# Minibinder substitutions at the surface of a Crp/Fnr family regulator

The binder covered a long helical face, together with neighboring strands and loops, on a putative Crp/Fnr family transcriptional regulator from Bacteroidota. This surface mixed nonpolar side chains with charged ones. All structures were predicted, and every binding outcome was derived from those models rather than measured.

Target sequence: MFMEIDEILERIHPLPTGSREALKAHISEVRCLKGHSLIQAGRVGKTLYFIRSGIVRAYSDTDGGDVTFWFGKEGDVVISMKSFVSGQPGYEHIETMEASDLYQMKSQHLESLFATDIHLANWGRKLIGRELIKTEERLISMQFKTAQERYLDLLSATPDLLQRVPLCHIASFLGITQVSLSRIRSEIR

Starting binder sequence: GMTFAEFQRLMARLLRRFFAKVARNGGEMTPENAKELERLAAFLKDQFFRLLIENRRDDDDDDRRR

Co-folded model of the target and the binder:
């Protein structure tokens, strides 16, 4: 399964051909092995990515253990918003969970394009809006759904994730222990 | 620390305030407002990551966090 760059960009917001080509002029492809670090916590992330194929995990590895913030798959954008907006380090590590093909570009070029091309500025606004909606949906889910309901939602929305990502990281994403996730899975069968 | 419910209310309040400002400007997004949206999004995402870290548990009693 893969998604080409034109489809990725179109899913965010349609761009005129001139604007799309201007953006693509700054994009190159890179192939990464499993476990490759794309963004490191405590460092300013200067590169953003679009996932052509593969899975990435955004997480924090603090004294109390591992916390998974999100998973990215084909079509998703990989960006440190704090680095992009304020030039400051974020909290998240982002690494590949499998061999992955990525589109990459330097954040400074995207920022420059936002400043000079109204269509790309509008596209960027839609990208940011989508990220805010995802954050809000996850917040509501954590507040109002049980761990079992969140697991069933994940299984329904992204069924192949369970075969591509270790169970411990799934548990971390759901905000539960792996023991608890094992119980939930056995009760559901 | 802040609960998920408290953060949801904070996020809703900040976004409502921002979009009310845009509405007073005739609904049009200026370059200044677009930059403000970028900063707000980065701030909210950063705070949500902190909330996830602070509310980490070895136990799955997630229902008690409501």
């Amino acid at each position: 399964m893969f998604m080409e760059i034109d489809e990725i960009l179109e899913r965010i917001h349609p761009l005129p051909t001139g604007s799309r080509e201007a953006l693509k002029a700054h994009i190159s492809e890179v192939r990464c092995l499993k476990g490759h670090s794309l963004i490191q916590a405590g460092r300013v992330g200067k590169t953003l990515y679009f996932i052509r194929s593969g899975i990435v995990r955004a997480y924090s590895d603090t004294d109390g253990g591992d916390v998974t913030f999100w998973f990215g798959k084909e079509g998703d954008v990989v960006i440190s918003m704090k680095s992009f907006v304020s030039g400051q380090p974020g909290y998240e590590h982002i690494e590949t969970m499998e061999a992955s093909d990525l589109y990459q570009m330097k954040s400074q070029h995207l920022e420059s394009l936002f400043a000079t091309d109204i269509h790309l500025a509008n596209w960027g606004r839609k990208l940011i809006g989508r990220e805010l909606i995802k954050t809000e949906e996850r917040l509501i889910s954590m507040q109002f759904k049980t761990a079992q309901e969140r697991y069933l939602d994940l299984l329904s929305a992204t069924p192949d994730l369970l075969q591509r990502v270790p169970l411990c990281h799934i548990a971390s994403f759901l905000g539960i222990t792996q023991v608890s996730l094992s119980r939930i899975r056995s009760e559901i069968r | 620390g802040m609960t998920f419910a408290e953060f949801q209310r904070l996020m809703a309040r900040l976004l409502r305030r921002f979009f009310a400002k845009v509405a007073r400007n005739g609904g049009e997004m200026t370059p200044e407002n677009a930059k403000e949206l970028e900063r707000l999004a980065a701030f909210l995402k950063d705070q949500f990551f902190r909330l996830l870290i602070e509310n980490r548990r070895d136990d799955d009693d997630d229902d008690r966090r409501r």

Binder helix 1 lay against target Leu132, Glu136, Leu139 and Met142, while helix 2 ran from target Arg125 toward the strand bearing Phe69 and Trp70. Each mutant was made from and compared with the reference, the best design at that point, initially the starting binder. All substitutions were in the binder.

## The central interface

Under Phe48Trp and Asp63Ser, predicted affinity for the target went down. Phe48, in helix 2, had rested on target Thr135, Arg138 and Leu139, and Asp63, in the tail, on target Thr146. The larger indole may have fitted poorly, but the mutant had no reliable pose in which to check this.

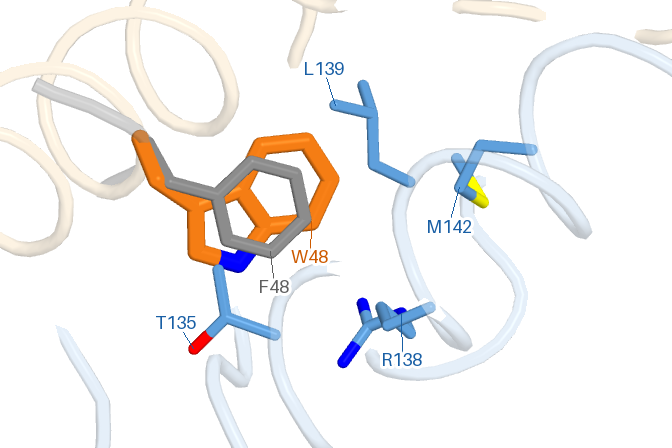
Phe48Trp beside target Thr135, Arg138, Leu139 and Met142, with the old side chain gray, the new one orange and target residues blue. Dashes in these pictures mark polar contacts in a single prediction; some don't hold up in repeat predictions, and the text doesn't count them.

With Leu37Asp and Phe48Glu in place, the target was predicted to be engaged far worse than by the reference. Leu37, in helix 2, had lain against target Arg125. No dependable pose emerged, although placing carboxylates at two formerly nonpolar contacts plausibly carried a desolvation cost.

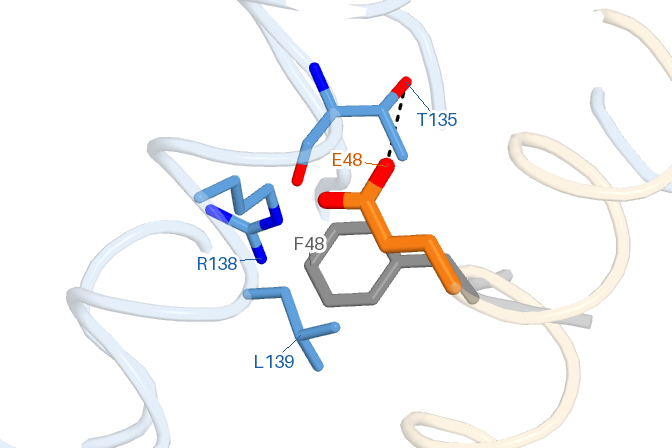
Phe48Glu with target Thr135, Arg138 and Leu139.

Lys45His was predicted to destabilize the complex. This helix 2 lysine had touched target Met81 and formed a salt bridge with Glu131. The mutant could not be placed with confidence; a rigid, polar ring may have suited the site less well than lysine's aliphatic stem.

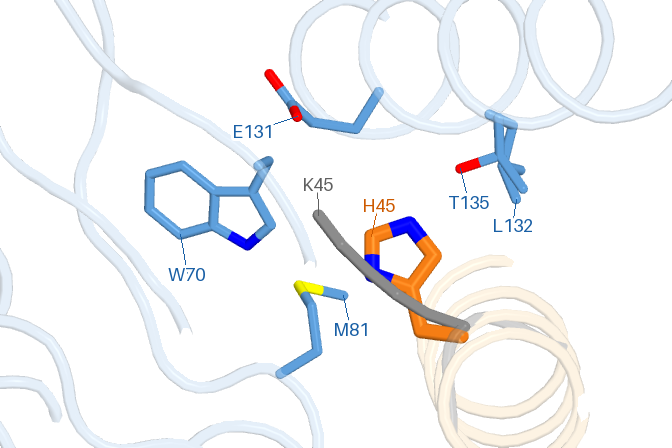
Lys45His with target Trp70, Met81, Glu131, Leu132 and Thr135.

Under Leu37Met, Glu38Asp, Phe49Ile and Asp59Glu, computed affinity fell. In helix 2, Glu38 had contacted target Val85 and Ile128, and Phe49 had met target Phe69, Trp70 and Glu92; Asp59, in the tail, only grazed the target. Losing a ring from that aromatic cluster was one possible cause, but the pose was uncertain and no substitution was isolated.

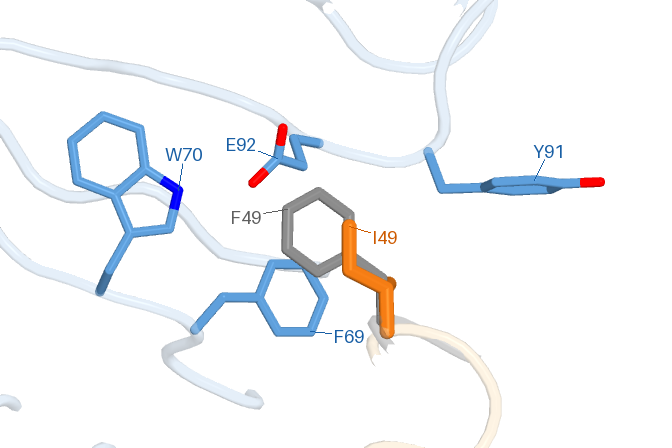
Phe49Ile with target Phe69, Trp70, Tyr91 and Glu92.

With Phe7Trp and Leu44Met, modelled engagement was far weaker than in the reference. Phe7, in helix 1, had leaned on target Leu139, and Leu44, in helix 2, on target Leu132. Both replacements were hydrophobic, suggesting a problem of shape, though no trustworthy pose was available. The starting binder remained the reference.

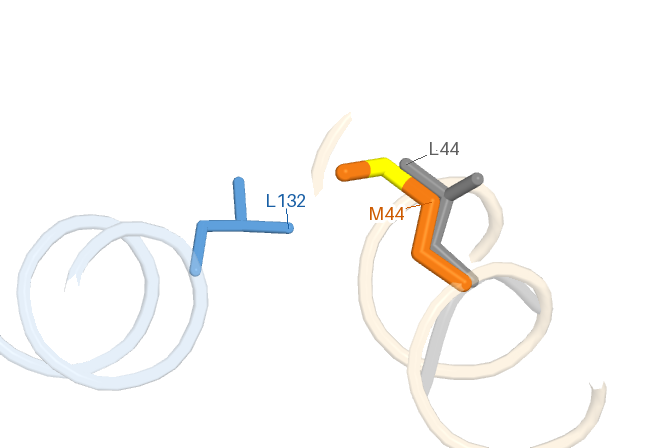
Leu44Met with target Leu132.

## The ends of helix 2 and adjoining loops

Ala34Ile was predicted to stabilize the complex greatly. Near the start of helix 2, alanine had made no persistent contact, whereas isoleucine reached target Gly124 and Arg125. Glycine leaves room on a helix surface, which the branched side chain probably filled. Binder Phe4, Met29 and Glu38 also gained contacts with target Gln143, Asn122 and Phe84, respectively. This mutant became the reference.

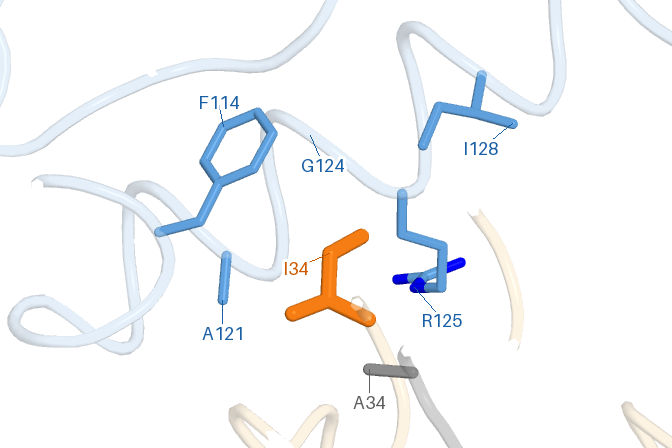
Ala34Ile with target Phe114, Ala121, Gly124, Arg125 and Ile128.

Under Phe48Asn and Arg56His, predicted affinity dropped sharply. Asn48 kept target Thr135 but lost Arg138 and Leu139, while His56, just beyond helix 2, kept target Val67 but lost Gly65. Helix 1 also shed contacts with target Leu139 and Gln143. These combined losses apparently outweighed new contacts around target Tyr91 and Thr62.

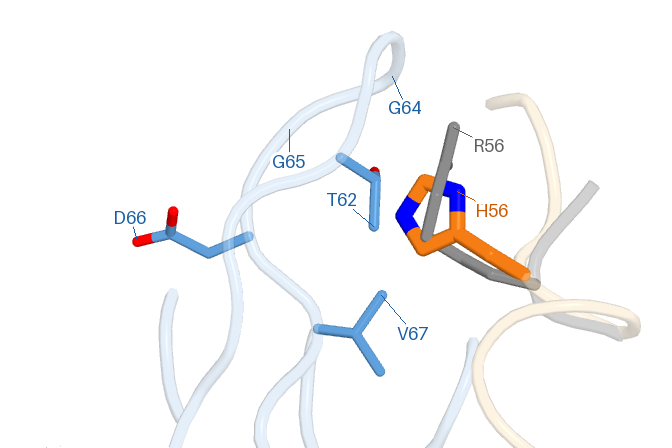
Arg56His with target Thr62, Gly64, Gly65, Asp66 and Val67.

With Glu38Pro and Glu54Arg in place, the target was engaged far worse in the prediction. Pro38 touched target Ile128 instead of Phe84 and Val85, and binder Ile34 slipped from target Arg125 toward Ala121. Position 54 made no lasting contact in either form. Proline lacks a backbone amide hydrogen and may have distorted helix 2.

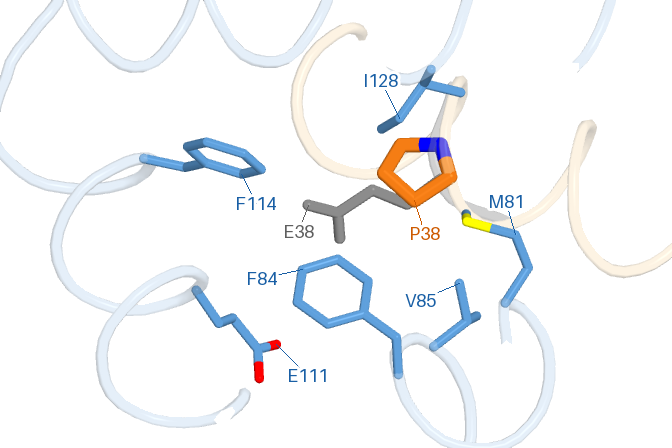
Glu38Pro with target Met81, Phe84, Val85, Glu111, Phe114 and Ile128.

Met29Glu and Phe48Leu left the computed stability of the complex about unchanged. In the loop between the helices, Glu29 only brushed target Asn122 and Arg125, where methionine had packed. Leu48 retained target Thr135 and Arg138 but lost Leu139. New contacts from binder Ile34 to target Ala121 and binder Leu52 to target Met142 may have compensated. Neither substitution was kept.

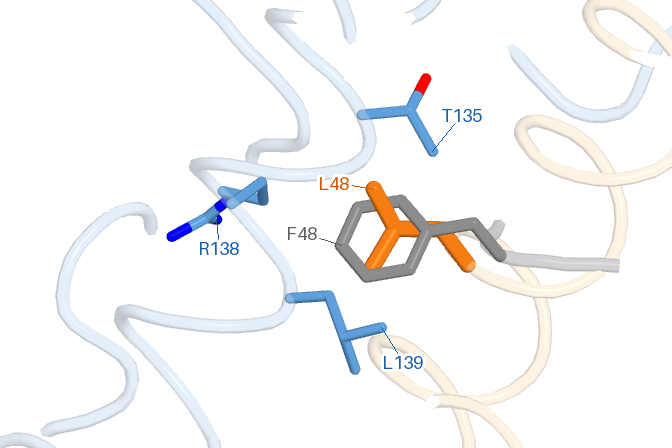
Phe48Leu with target Thr135, Arg138 and Leu139.

Under Leu37Ala, expected affinity declined steeply. In the reference, the leucine lay on target Arg125 and Ile128, a span that a methyl group could hardly cover. Although the mutant's pose was unreliable, this isolated substitution suggested a need for well-fitted nonpolar bulk at position 37.

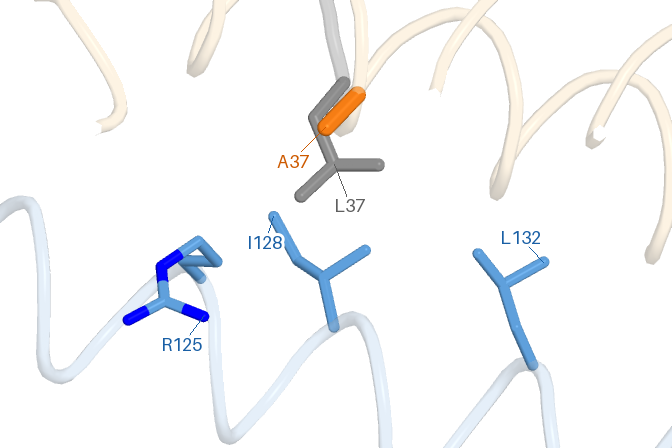
Leu37Ala with target Arg125, Ile128 and Leu132.

With Glu28Lys, Phe48Tyr, Ile53Lys and Arg56Tyr, predicted engagement was poorer than in the reference. Loop position 28 lost a marginal contact, and Tyr48 kept the partners of phenylalanine. Lys53, late in helix 2, hydrogen-bonded to target Ser60 but gave up Tyr91. Tyr56 left target Gly65 and Val67 for Met142 and backbone hydrogen bonds to Phe173, Leu174 and Gly175. Binder Phe49 lost target Trp70. The contacts did not clearly explain the decline, and the Ala34Ile design remained the reference.

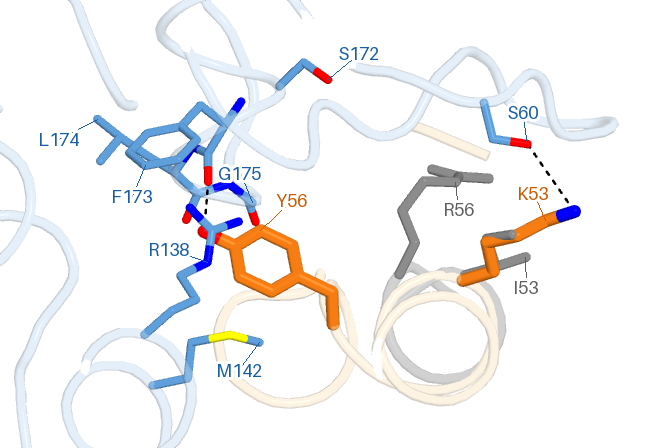
Arg56Tyr and Ile53Lys with target Ser60, Arg138, Met142, Ser172, Phe173, Leu174 and Gly175.

## The target surface around Ile128

Leu37Phe and Lys45Ile were predicted to stabilize the complex. Phe37 kept target Arg125 and, in place of Ile128, reached Gly129 and Leu132. Lys45 had only skimmed the target in this reference, whereas Ile45 sat against target Met81, Glu131 and Leu132. Fuller nonpolar coverage around target Leu132 was a likely explanation, though neither substitution could be credited alone. Both were carried forward.

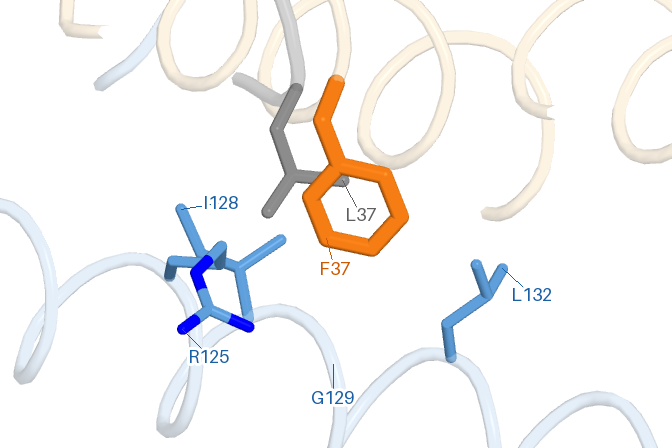
Leu37Phe with target Arg125, Ile128, Gly129 and Leu132.

Under Gln8His, Asn33Leu, Glu38Ile and Phe49Tyr, predicted affinity rose. His8, in helix 1, retained contact with target Leu139 and a hydrogen bond to Gln143, adding a bond to Glu136 and contact with Ile140. Position 33 stayed off the interface. Ile38 exchanged target Val85 for Phe84, Phe114, Gly124 and Arg125 while keeping Ile128, a largely nonpolar pocket that probably suited it better than a carboxylate. Tyr49 stayed on target Phe69 and Trp70 and hydrogen-bonded to the latter. Their individual contributions were unresolved, and all four entered the reference.

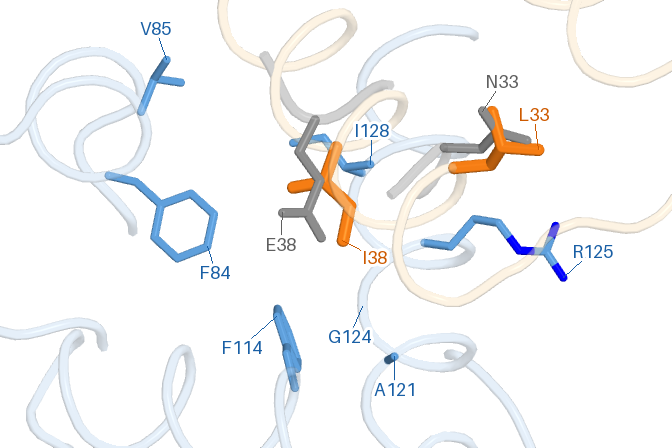
Glu38Ile and Asn33Leu with target Phe84, Val85, Phe114, Ala121, Gly124, Arg125 and Ile128.

## The target surface around Leu139

With His8Tyr, Phe43Tyr, Phe48Ser and Arg56Glu in place, the target was predicted to be engaged about as well as by the reference. Tyr8 traded hydrogen bonds to target Glu136 and Gln143 for one to the Ile140 backbone. Tyr43, in helix 2, settled on target Val85, and Glu56 met target Val67 and Gly175. Ser48 kept target Leu139 and hydrogen-bonded to Glu136, while binder Tyr49 and Leu52 took over target Thr135 and Arg138. This redistribution may have offset the missing ring. The reference was retained.

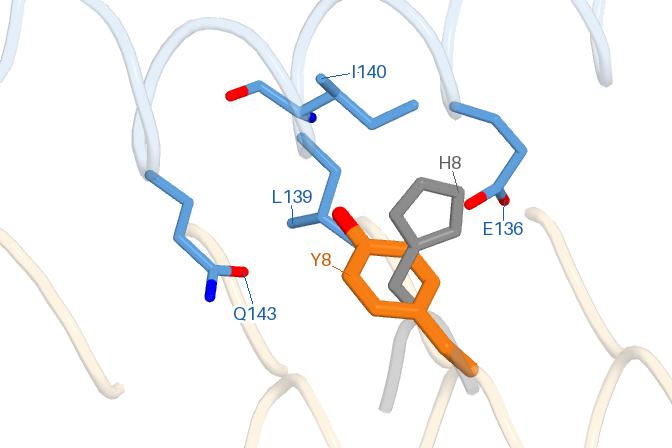
His8Tyr with target Glu136, Leu139, Ile140 and Gln143.

Phe4Tyr left the modelled complex about as stable as before. The helix 1 ring stayed on target Leu139 and Met142 and also reached Gln143, while binder Phe37 and Ala41 lost contact with target Ile128. The hydroxyl appeared to be tolerated without net benefit and was not adopted.

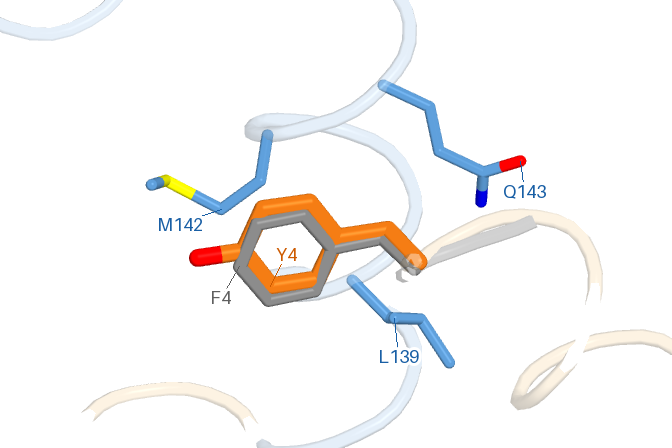
Phe4Tyr with target Leu139, Met142 and Gln143.

## The interface as a whole

The best design combined Gln8His, Asn33Leu, Ala34Ile, Leu37Phe, Glu38Ile, Lys45Ile and Phe49Tyr. Its interface was confidently modelled, and its predicted binding was far better than that of the starting binder.

Final binder sequence: GMTFAEFHRLMARLLRRFFAKVARNGGEMTPELIKEFIRLAAFLIDQFYRLLIENRRDDDDDDRRR

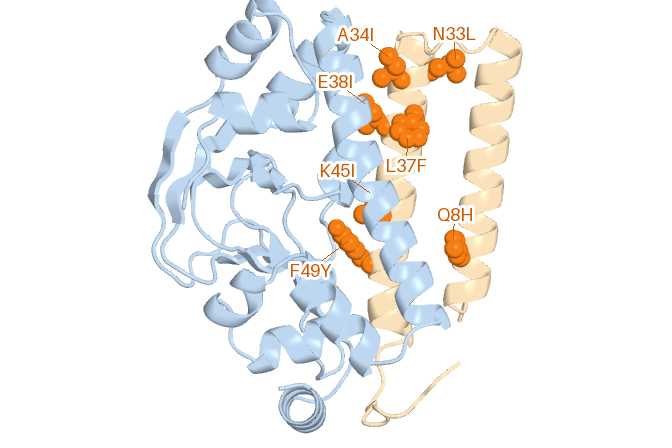
The whole final complex, with the target pale blue, the binder pale orange and side chains that differ from the start as orange spheres.

The predictions favored a continuous nonpolar face on helix 2, with isoleucine at 34, 38 and 45 and phenylalanine at 37 covering the target from Ala121 to Leu132, together with Met81, Phe84 and Phe114. Isolated substitutions supported Ile34 and the need for bulk at 37; the other gains came in groups. The favored design also placed an aromatic residue at 49 against target Phe69 and Trp70, rings at 4 and 7 against target Leu139, and a hydrogen-bonding side chain at 8 near target Glu136 and Gln143. Position 48 kept phenylalanine, although leucine and serine were tolerated in combination.

The predictions argued against alanine at 37 and histidine at 45. Less directly, they disfavored proline at 38, paired acidic residues at 37 and 48, and Trp7 with Met44. Additional hydrogen bonds alone did not ensure better predicted binding, which improved most consistently when nonpolar side chains fitted the target's helical face.